# Reading a nanobody interface on a ferredoxin

The surface this nanobody covers is a patch of strands and loops on a ferredoxin from Alcaligenaceae, where prolines and other nonpolar residues lie beside acidic side chains. All structures and outcomes here are computed, and none has been measured.

Target sequence: MTHPRHPDLPLTLPPGVEPYGRSPDFTPDTLPTALQTDHATAAGVWGRLQVQAGRLRYQLAQSPDVSVELAAGESLIIAPEIRHRVAFIEPGQFHIEFCRLPRQGESA

Starting nanobody: QVQLVESGGGLVQPGGSLRLSCAASGFTLKDYFVAWFRQAPGKEREGVSWLRASDGATTYVDSVKDRFTISRHNANNTVYLQMNMLKPEDTAIYYCAAYLLNPSGNSVTNRRYWGQGTQVTVSS

The predicted pose of the binder on its target:
């Protein structure tokens, strides 16, 4: 996997960010068109995109020359609110693990 | 006429084995990515195993790893799924699919073929 250096493509999750949810497994037959066009996660919501099979292209929407191709077993960090799109280059399956800072009761 | 036909399903006891076949006619399966999918009652269709066209590399979902083996036999234009150590959770209709990349090689094309499925039932 070639990972270009870009502020919107972090290499790791920030300290303290923990998994809280998981997307369905996506295949070429189930991947929504919305994910193949510009979209983003909500504020504070990180993603770990994990490719189980095939080959996937992840592309920054606002910098389209910046993209990452992922093969089976590779993963990528999706930063909050960063607009991007994905496409299968080779048939396969991937999912996204959603992560955020743990919920805490507020105290003064 | 272009067809994929699955066969080899049936009723089997837990711990048993089945070998599914996916035979292609009207096209050469060697040039295609081939996958097995399954759909259990009330569930969405899910991928099980994949075989890459170019080098024959294989991939499996974790739930079937080390129990299922996908293989291609070019002489009879057929892909197999050997299923060992079957569990009740493997009960499903199994489908094969064949995919061709678009001419540019940049994405999966709409040129894909599906079989009609073969039932696998794992029950004591």
């Amino acid at each position: 996997m070639t990972h270009p250096r870009h502020p919107d493509l972090p290499l790791t999750l920030p300290p303290g960010v923990e998994p809280y949810g998981r997307s369905p497994d996506f295949t070429p037959d189930t991947l929504p068109t919305a994910l193949q066009t510009d979209h983003a996660t909500a504020a504070g919501v990180w993603g770990r995109l994990q490719v189980q099979a095939g080959r996937l292209r992840y592309q920054l929407a606002q910098s389209p020359d910046v993209s990452v191709e992922l093969a089976a077993g590779e993963s990528l960090i999706i930063a909050p609110e960063i607009r991007h799109r994905v496409a299968f280059i080779e048939p396969g399956q991937f999912h996204i693990e959603f992560c955020r800072l743990p919920r805490q009761g507020e105290s003064a | 006429q272009v067809q994929l036909v699955e066969s080899g399903g049936g009723l089997v006891q837990p711990g048993g084995s089945l070998r599914l076949s996916c035979a292609a006619s009207g096209f050469t399966l060697k040039d295609y990515f081939v996958a097995w999918f399954r759909q259990a009652p009330g569930k969405e269709r899910e991928g099980v195993s994949w075989l890459r066209a170019s080098d024959g590399a294989t991939t499996y979902v974790d739930s079937v790893k080390d129990r299922f083996t996908i293989s291609r036999h070019n002489a009879n234009n057929t892909v197999y799924l050997q299923m060992n150590m079957l569990k009740p959770e493997d009960t499903a209709i199994y489908y094969c699919a064949a995919y061709l990349l678009n001419p540019s090689g940049n994405s999966v094309t709409n040129r894909r073929y599906w079989g009609q499925g073969t039932q696998v039932t794992v029950s004591s």

Numbering runs sequentially along each chain, without an antibody scheme. Swaps are always in the binder, and each design is compared with the running best, initially the starting nanobody.

## Design 1

What follows from Phe33→Ile, Leu101→Pro and Ser107→His? Phe33 in CDR1 rests against target Glu90 and Pro91, while the two CDR3 residues only graze the target.

Prediction: The design comes out behind, with no reliable pose to show why. Proline may constrain CDR3 unfavorably, but no swap is isolated.

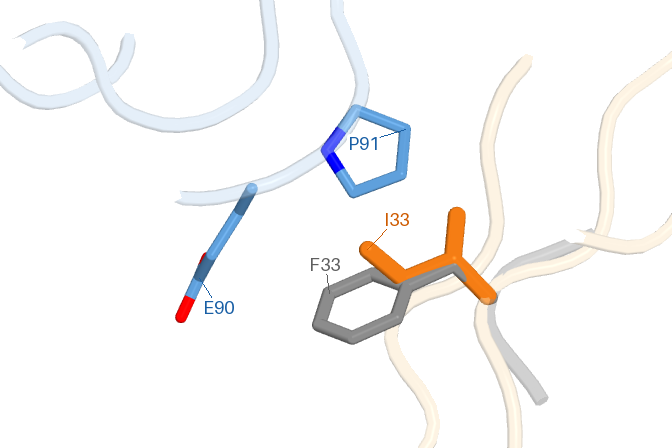
Phe33→Ile beside target Glu90 and Pro91, with the old side chain gray, the new one orange and target residues blue. Only one of the repeated predictions is pictured each time, with dashes for its possible hydrogen bonds; the discussion ignores those that don't recur across predictions.

## Design 2

How do Ala57→Thr and Asn106→Tyr fare? Binder Ala57 in CDR2 has no lasting contact, and Asn106 in CDR3 makes a backbone hydrogen bond to target Arg57.

Prediction: Predicted binding is much stronger, and both swaps enter the running best. Tyr106 lies against target Ala87, while binder Val108 loses its backbone bond and packing with target Phe88. Thr57 makes no steady contact, so the ring's larger packing surface is the likelier, though unproven, cause.

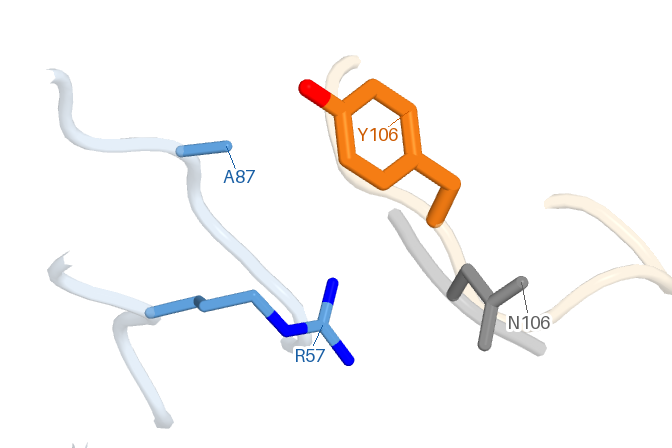
Asn106→Tyr with target Arg57 and Ala87.

## Design 3

What about Lys30→Asp, Phe33→Leu and Ser107→Thr? Lys30 in CDR1 has no stable partner, Phe33 covers target Glu90 and Pro91, and Ser107 brushes target Phe88 and Ile89.

Prediction: This is a far poorer predicted binder. Its placement is uncertain, so contacts cannot explain the loss.

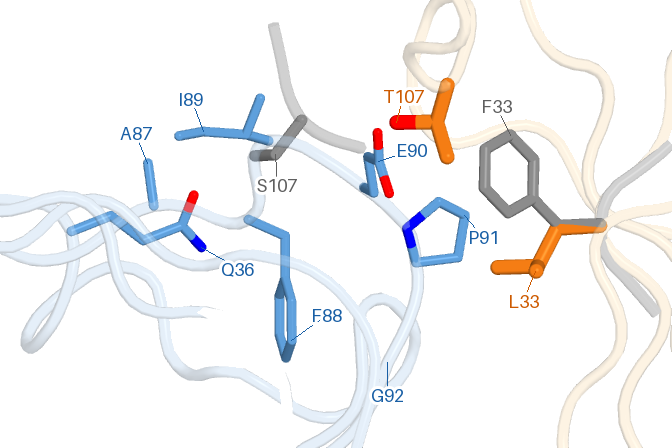
Ser107→Thr and Phe33→Leu near target Phe88, Ile89, Glu90 and Pro91.

## Design 4

What happens with Phe33→Leu and Ser104→Gly? Phe33 meets target Glu90 and Pro91, whereas Ser104 in CDR3 has no regular contact.

Prediction: The pair is predicted to diminish binding sharply, and no dependable pose emerges. A smaller side chain and a looser loop could each contribute.

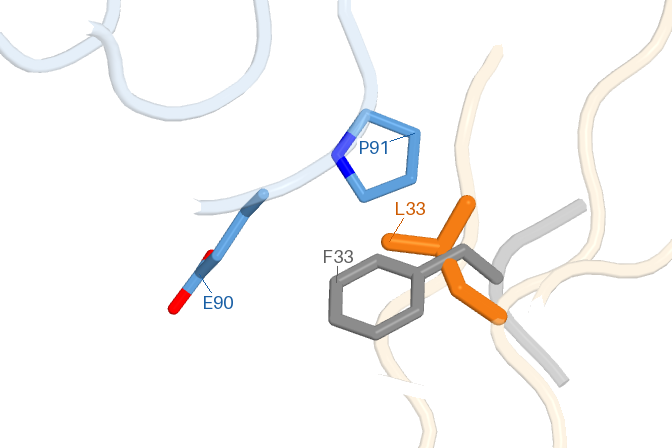
Phe33→Leu beside target Glu90 and Pro91.

## Design 5

Where do Lys30→Asp, Val108→Asn and Arg112→Lys lead? Lys30 has no steady partner. In CDR3, Val108 skims target Gln36 and Phe88, and Arg112 forms a salt bridge with target Asp29.

Prediction: The design falls far behind in the prediction, without a settled pose. Lysine keeps the positive charge, so the cause is not obvious.

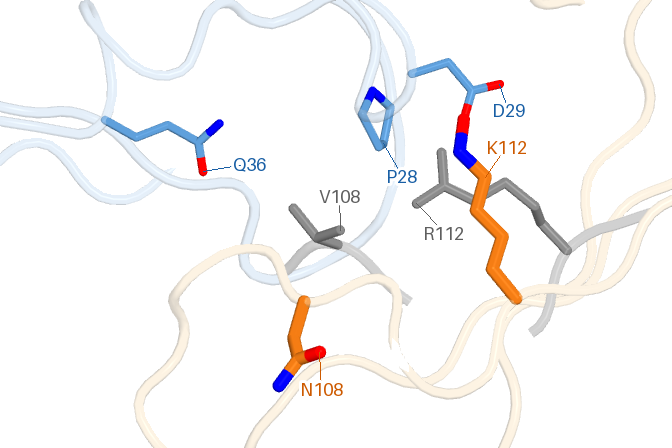
Arg112→Lys and Val108→Asn with target Pro28, Asp29 and Gln36.

## Design 6

What if Asn102→Gly accompanies Phe33→Leu and Ser104→Gly? Of the three old residues, only Phe33 holds steady contacts, with target Glu90 and Pro91.

Prediction: Predicted binding is weaker. Leu33 reaches target Glu90 but not Pro91, and binder Tyr99 loses target Pro28, so poorer proline coverage may be the cost. Gly102 softens the loss seen in design 4, despite making no lasting contact.

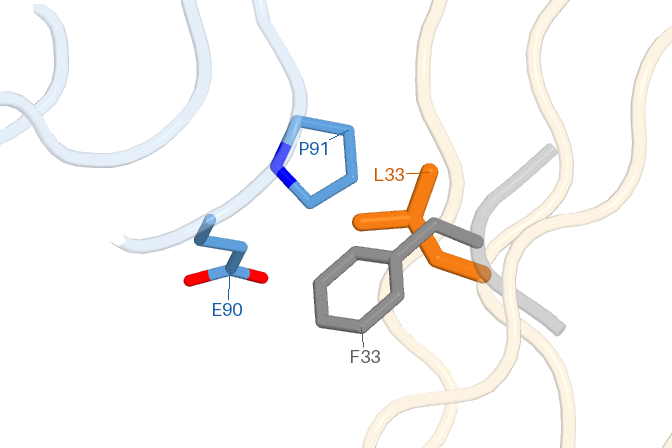
Phe33→Leu with target Glu90 and Pro91.

## Design 7

How does CDR3 respond to Tyr99→Phe, Thr109→Leu and Arg112→Leu? Tyr99 lies against target Pro28, Asp29 and Pro91 and hydrogen-bonds to Asp29, which Arg112 also engages. Thr109 has no steady partner.

Prediction: The set is predicted to be very harmful, leaving no trustworthy pose. Removing both the hydroxyl and the positive charge probably deprives target Asp29 of its polar partners.

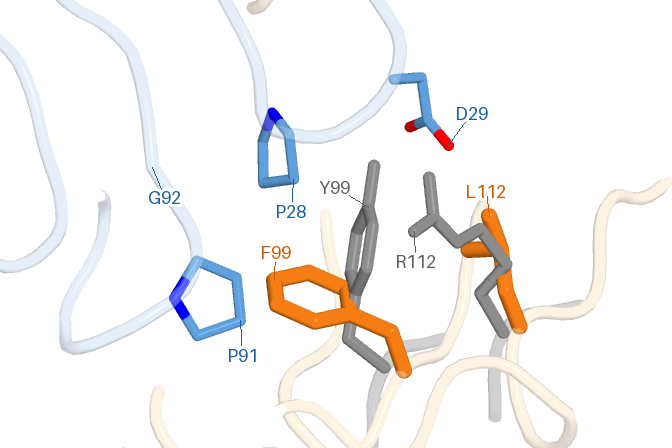
Tyr99→Phe and Arg112→Leu near target Pro28, Asp29 and Pro91.

## Design 8

What do Trp50→Met, Arg52→Ile and Arg112→Asn do? In CDR2, Trp50 covers target Ala53, Gly92 and Gln93, and Arg52 pairs with target Glu90 while sitting near the like-charged target Arg55. Arg112 pairs with target Asp29.

Prediction: A much poorer predicted binder results, with no clear placement. Losing a broad ring and both salt bridges likely outweighs any relief of repulsion.

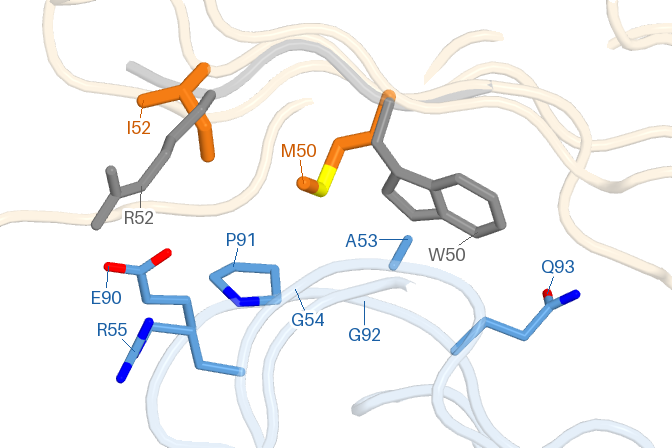
Trp50→Met and Arg52→Ile with target Ala53, Arg55, Glu90 and Gln93.

## Design 9

What comes of Phe33→Trp, Arg52→Phe and Tyr106→His? Phe33 touches target Glu90 and Pro91, Arg52 bridges to Glu90, and Tyr106 touches target Ala87.

Prediction: Predicted binding is far weaker and the pose unresolved. The new rings may crowd target Glu90 while leaving its charge unpaired.

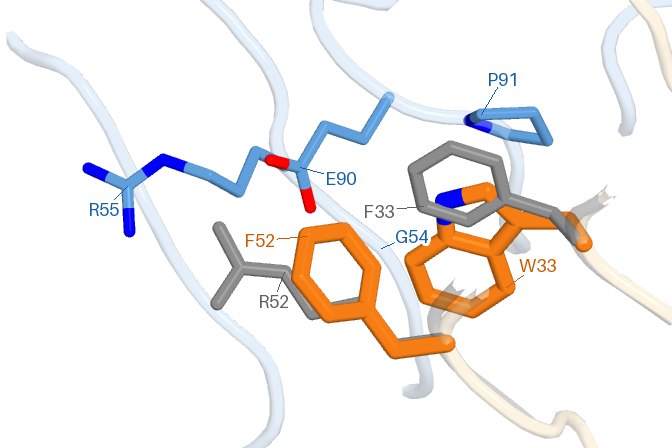
Phe33→Trp and Arg52→Phe near target Arg55, Glu90 and Pro91.

## Design 10

How about Arg52→Tyr, Tyr106→Arg and Arg112→Val? The old arginines pair with target Glu90 and Asp29 respectively, and Tyr106 rests on target Ala87.

Prediction: This design lands well behind, lacking a credible pose. An arginine at binder position 106 apparently cannot make up for the two removed.

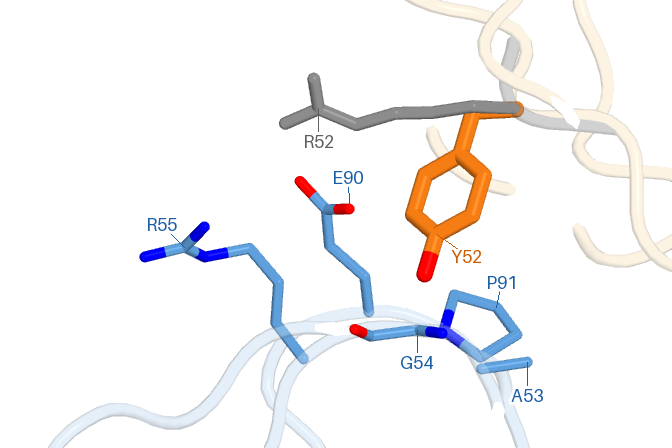
Arg52→Tyr beside target Ala53, Arg55 and Glu90.

## Design 11

What is the effect of Phe33→Leu with Arg112→Lys? Phe33 lies on target Glu90 and Pro91, and Arg112 forms its salt bridge with target Asp29.

Prediction: Though chemically conservative, the pair is predicted to be strongly harmful. No reliable pose is available to explain it.

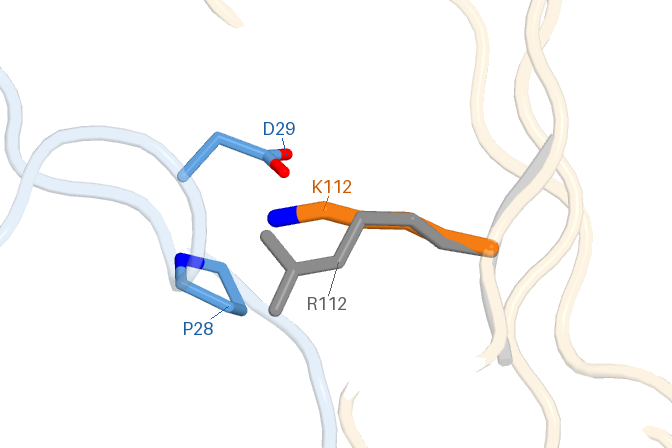
Arg112→Lys with target Pro28 and Asp29.

## Design 12

What do Leu100→Glu, Val108→Asn and Arg112→Lys bring to CDR3? Leu100 has no lasting contact, Val108 grazes target Gln36 and Phe88, and Arg112 pairs with target Asp29.

Prediction: The design comes out ahead, and all three swaps join the running best. Lys112 keeps the salt bridge, while Asn108 touches target Asp29 and bonds backbone to backbone with target Pro28. Tyr106 gains target Pro28, Glu90 and a backbone bond with Phe88. Binder Leu101 and Trp114 lose target Glu90 and Asp29 respectively.

A reseated loop may explain the gain. Design 5 differs only in having Lys30→Asp instead of Leu100→Glu, so residues without steady contacts seem to matter.

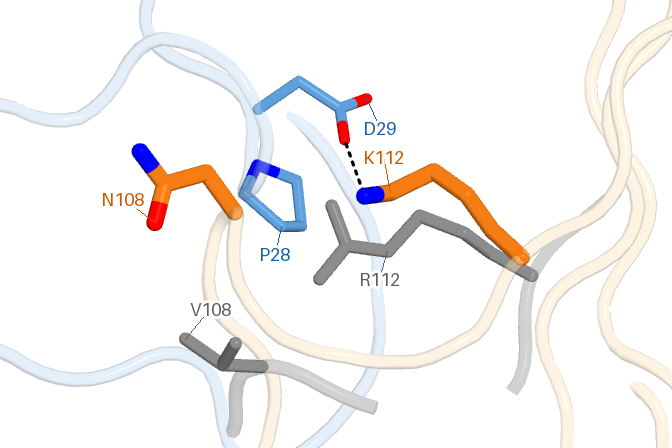
Val108→Asn and Arg112→Lys beside target Pro28 and Asp29.

## Design 13

How do Lys30→Asp, Phe33→Leu and Asn110→Ser perform? Phe33 still covers target Glu90 and Pro91. Neither Lys30 nor Asn110 in CDR3 has a regular target partner.

Prediction: The trio is predicted to diminish binding greatly. With the pose uncertain, the reason stays open.

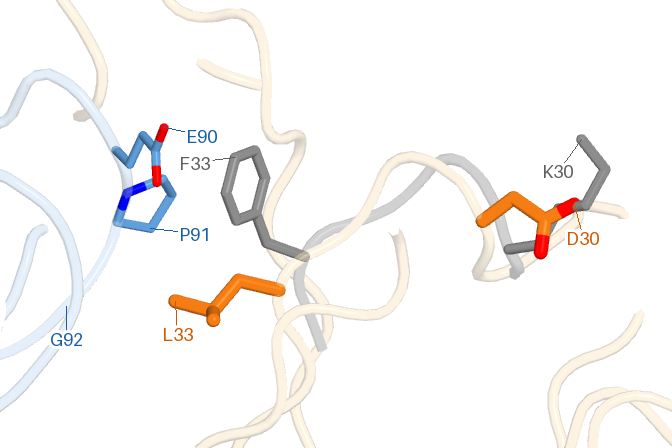
Phe33→Leu and Lys30→Asp near target Glu90, Pro91 and Gly92.

## Design 14

What follows from Phe33→Leu with Ser107→Thr? Phe33 meets target Glu90 and Pro91, and Ser107 now brushes target Pro28 and Gln36.

Prediction: Predicted binding is much weaker, with no firm placement. Threonine's branch might disturb the loop beside binder Tyr106, but its effect is not isolated.

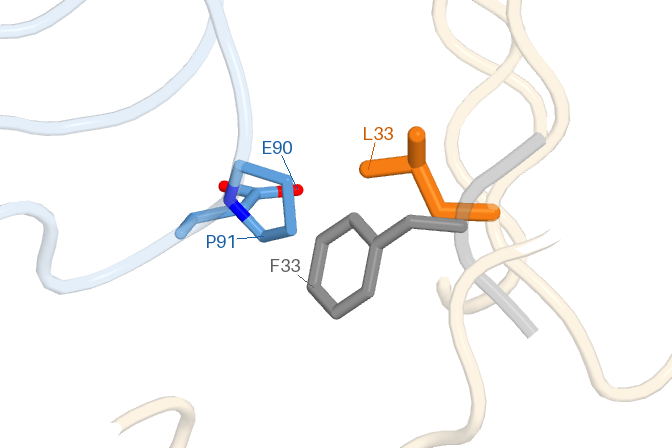
Phe33→Leu beside target Glu90 and Pro91.

## Design 15

Where do Arg52→His, Thr59→His and Tyr106→Met lead? Arg52 pairs with target Glu90, and Thr59 in CDR2 touches target Ala72. Tyr106 spans target Pro28 and Ile89 through Pro91, with a backbone bond to Phe88.

Prediction: The design trails far behind, without a dependable pose. Mostly neutral histidine is probably a poor salt-bridge partner, and methionine lacks tyrosine's flat face.

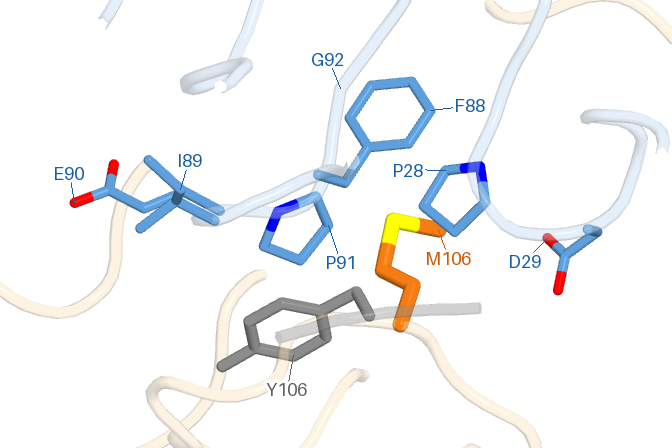
Tyr106→Met with target Pro28, Phe88, Ile89, Glu90 and Pro91.

## Design 16

What happens with Lys30→Asp, Phe33→Leu and Ala53→Val? Phe33 lies against target Glu90 and Pro91, while Lys30 and binder Ala53 in CDR2 have no steady contacts.

Prediction: This is a better predicted binder, and the running best takes all three swaps. Leu33 keeps both contacts. Binder Thr59, Leu101 and Tyr106 gain packing against target Ala53, Pro91 and Phe88 respectively. Arg52 is no longer close to target Arg55, though Tyr106 and Asn108 lose their backbone bonds.

Extra packing and less repulsion may account for the gain. Design 13 has Asn110→Ser instead of Ala53→Val, so the value of Asp30 and Leu33 appears to depend on the accompanying swap.

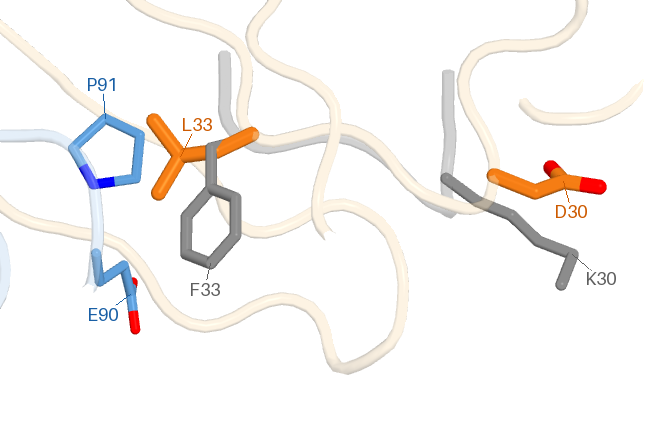
Phe33→Leu and Lys30→Asp with target Glu90 and Pro91.

## Design 17

How do Leu33→Gly, Tyr99→Asn and Tyr106→Arg fare? All three old residues touch target Pro91. Both tyrosines also meet target Pro28, and Tyr99 hydrogen-bonds to target Asp29.

Prediction: The swaps are predicted to be very harmful, and no convincing pose remains. They likely strip much of the nonpolar cover from the target's two prolines.

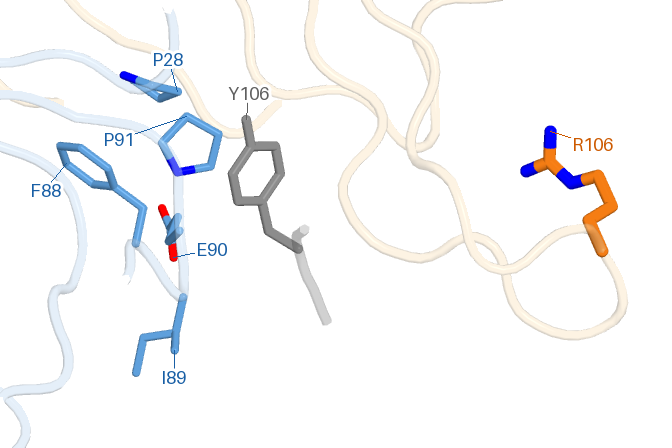
Tyr106→Arg near target Pro28, Phe88, Ile89, Glu90 and Pro91.

## What this target wants

The overall best is design 16, which also carries the swaps of designs 2 and 12. It comes out far ahead of the start in the prediction, with a moderately confident interface.

Final nanobody: QVQLVESGGGLVQPGGSLRLSCAASGFTLDDYLVAWFRQAPGKEREGVSWLRVSDGTTTYVDSVKDRFTISRHNANNTVYLQMNMLKPEDTAIYYCAAYELNPSGYSNTNRKYWGQGTQVTVSS

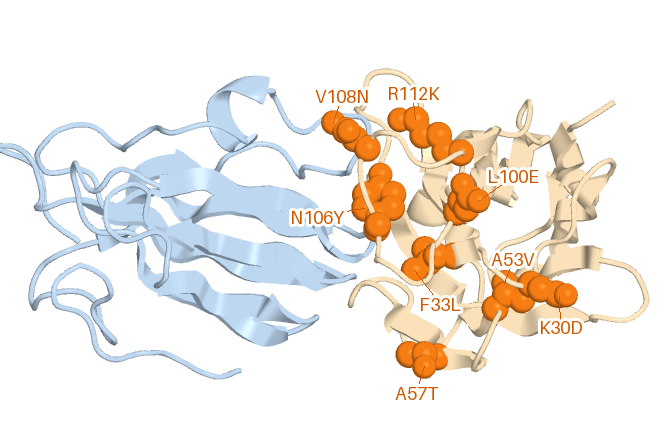
The final complex, with the target pale blue, the binder pale orange and side chains that differ from the start as orange spheres.

The predictions favor nonpolar cover for target Pro28 and Pro91. Binder Tyr99 and Tyr106 reach both, and Leu33 and Leu101 add to the packing on Pro91. Position 33 accommodates phenylalanine or, in the right context, leucine. Trp50 supplies a broad ring over target Ala53, Gly92 and Gln93, while framework Phe37 and Trp114 meet target Thr27 and Asp29.

They also favor positive partners for two target acids: binder Arg52 for Glu90, and lysine or arginine at binder position 112 for Asp29, supported by the Tyr99 hydrogen bond.

The predictions disfavor removing those charges or replacing the rings at binder positions 50, 99 and 106, although each was tested only alongside other swaps. Even conservative swaps are best judged in combination, since the same ones appear in both better and poorer predicted binders.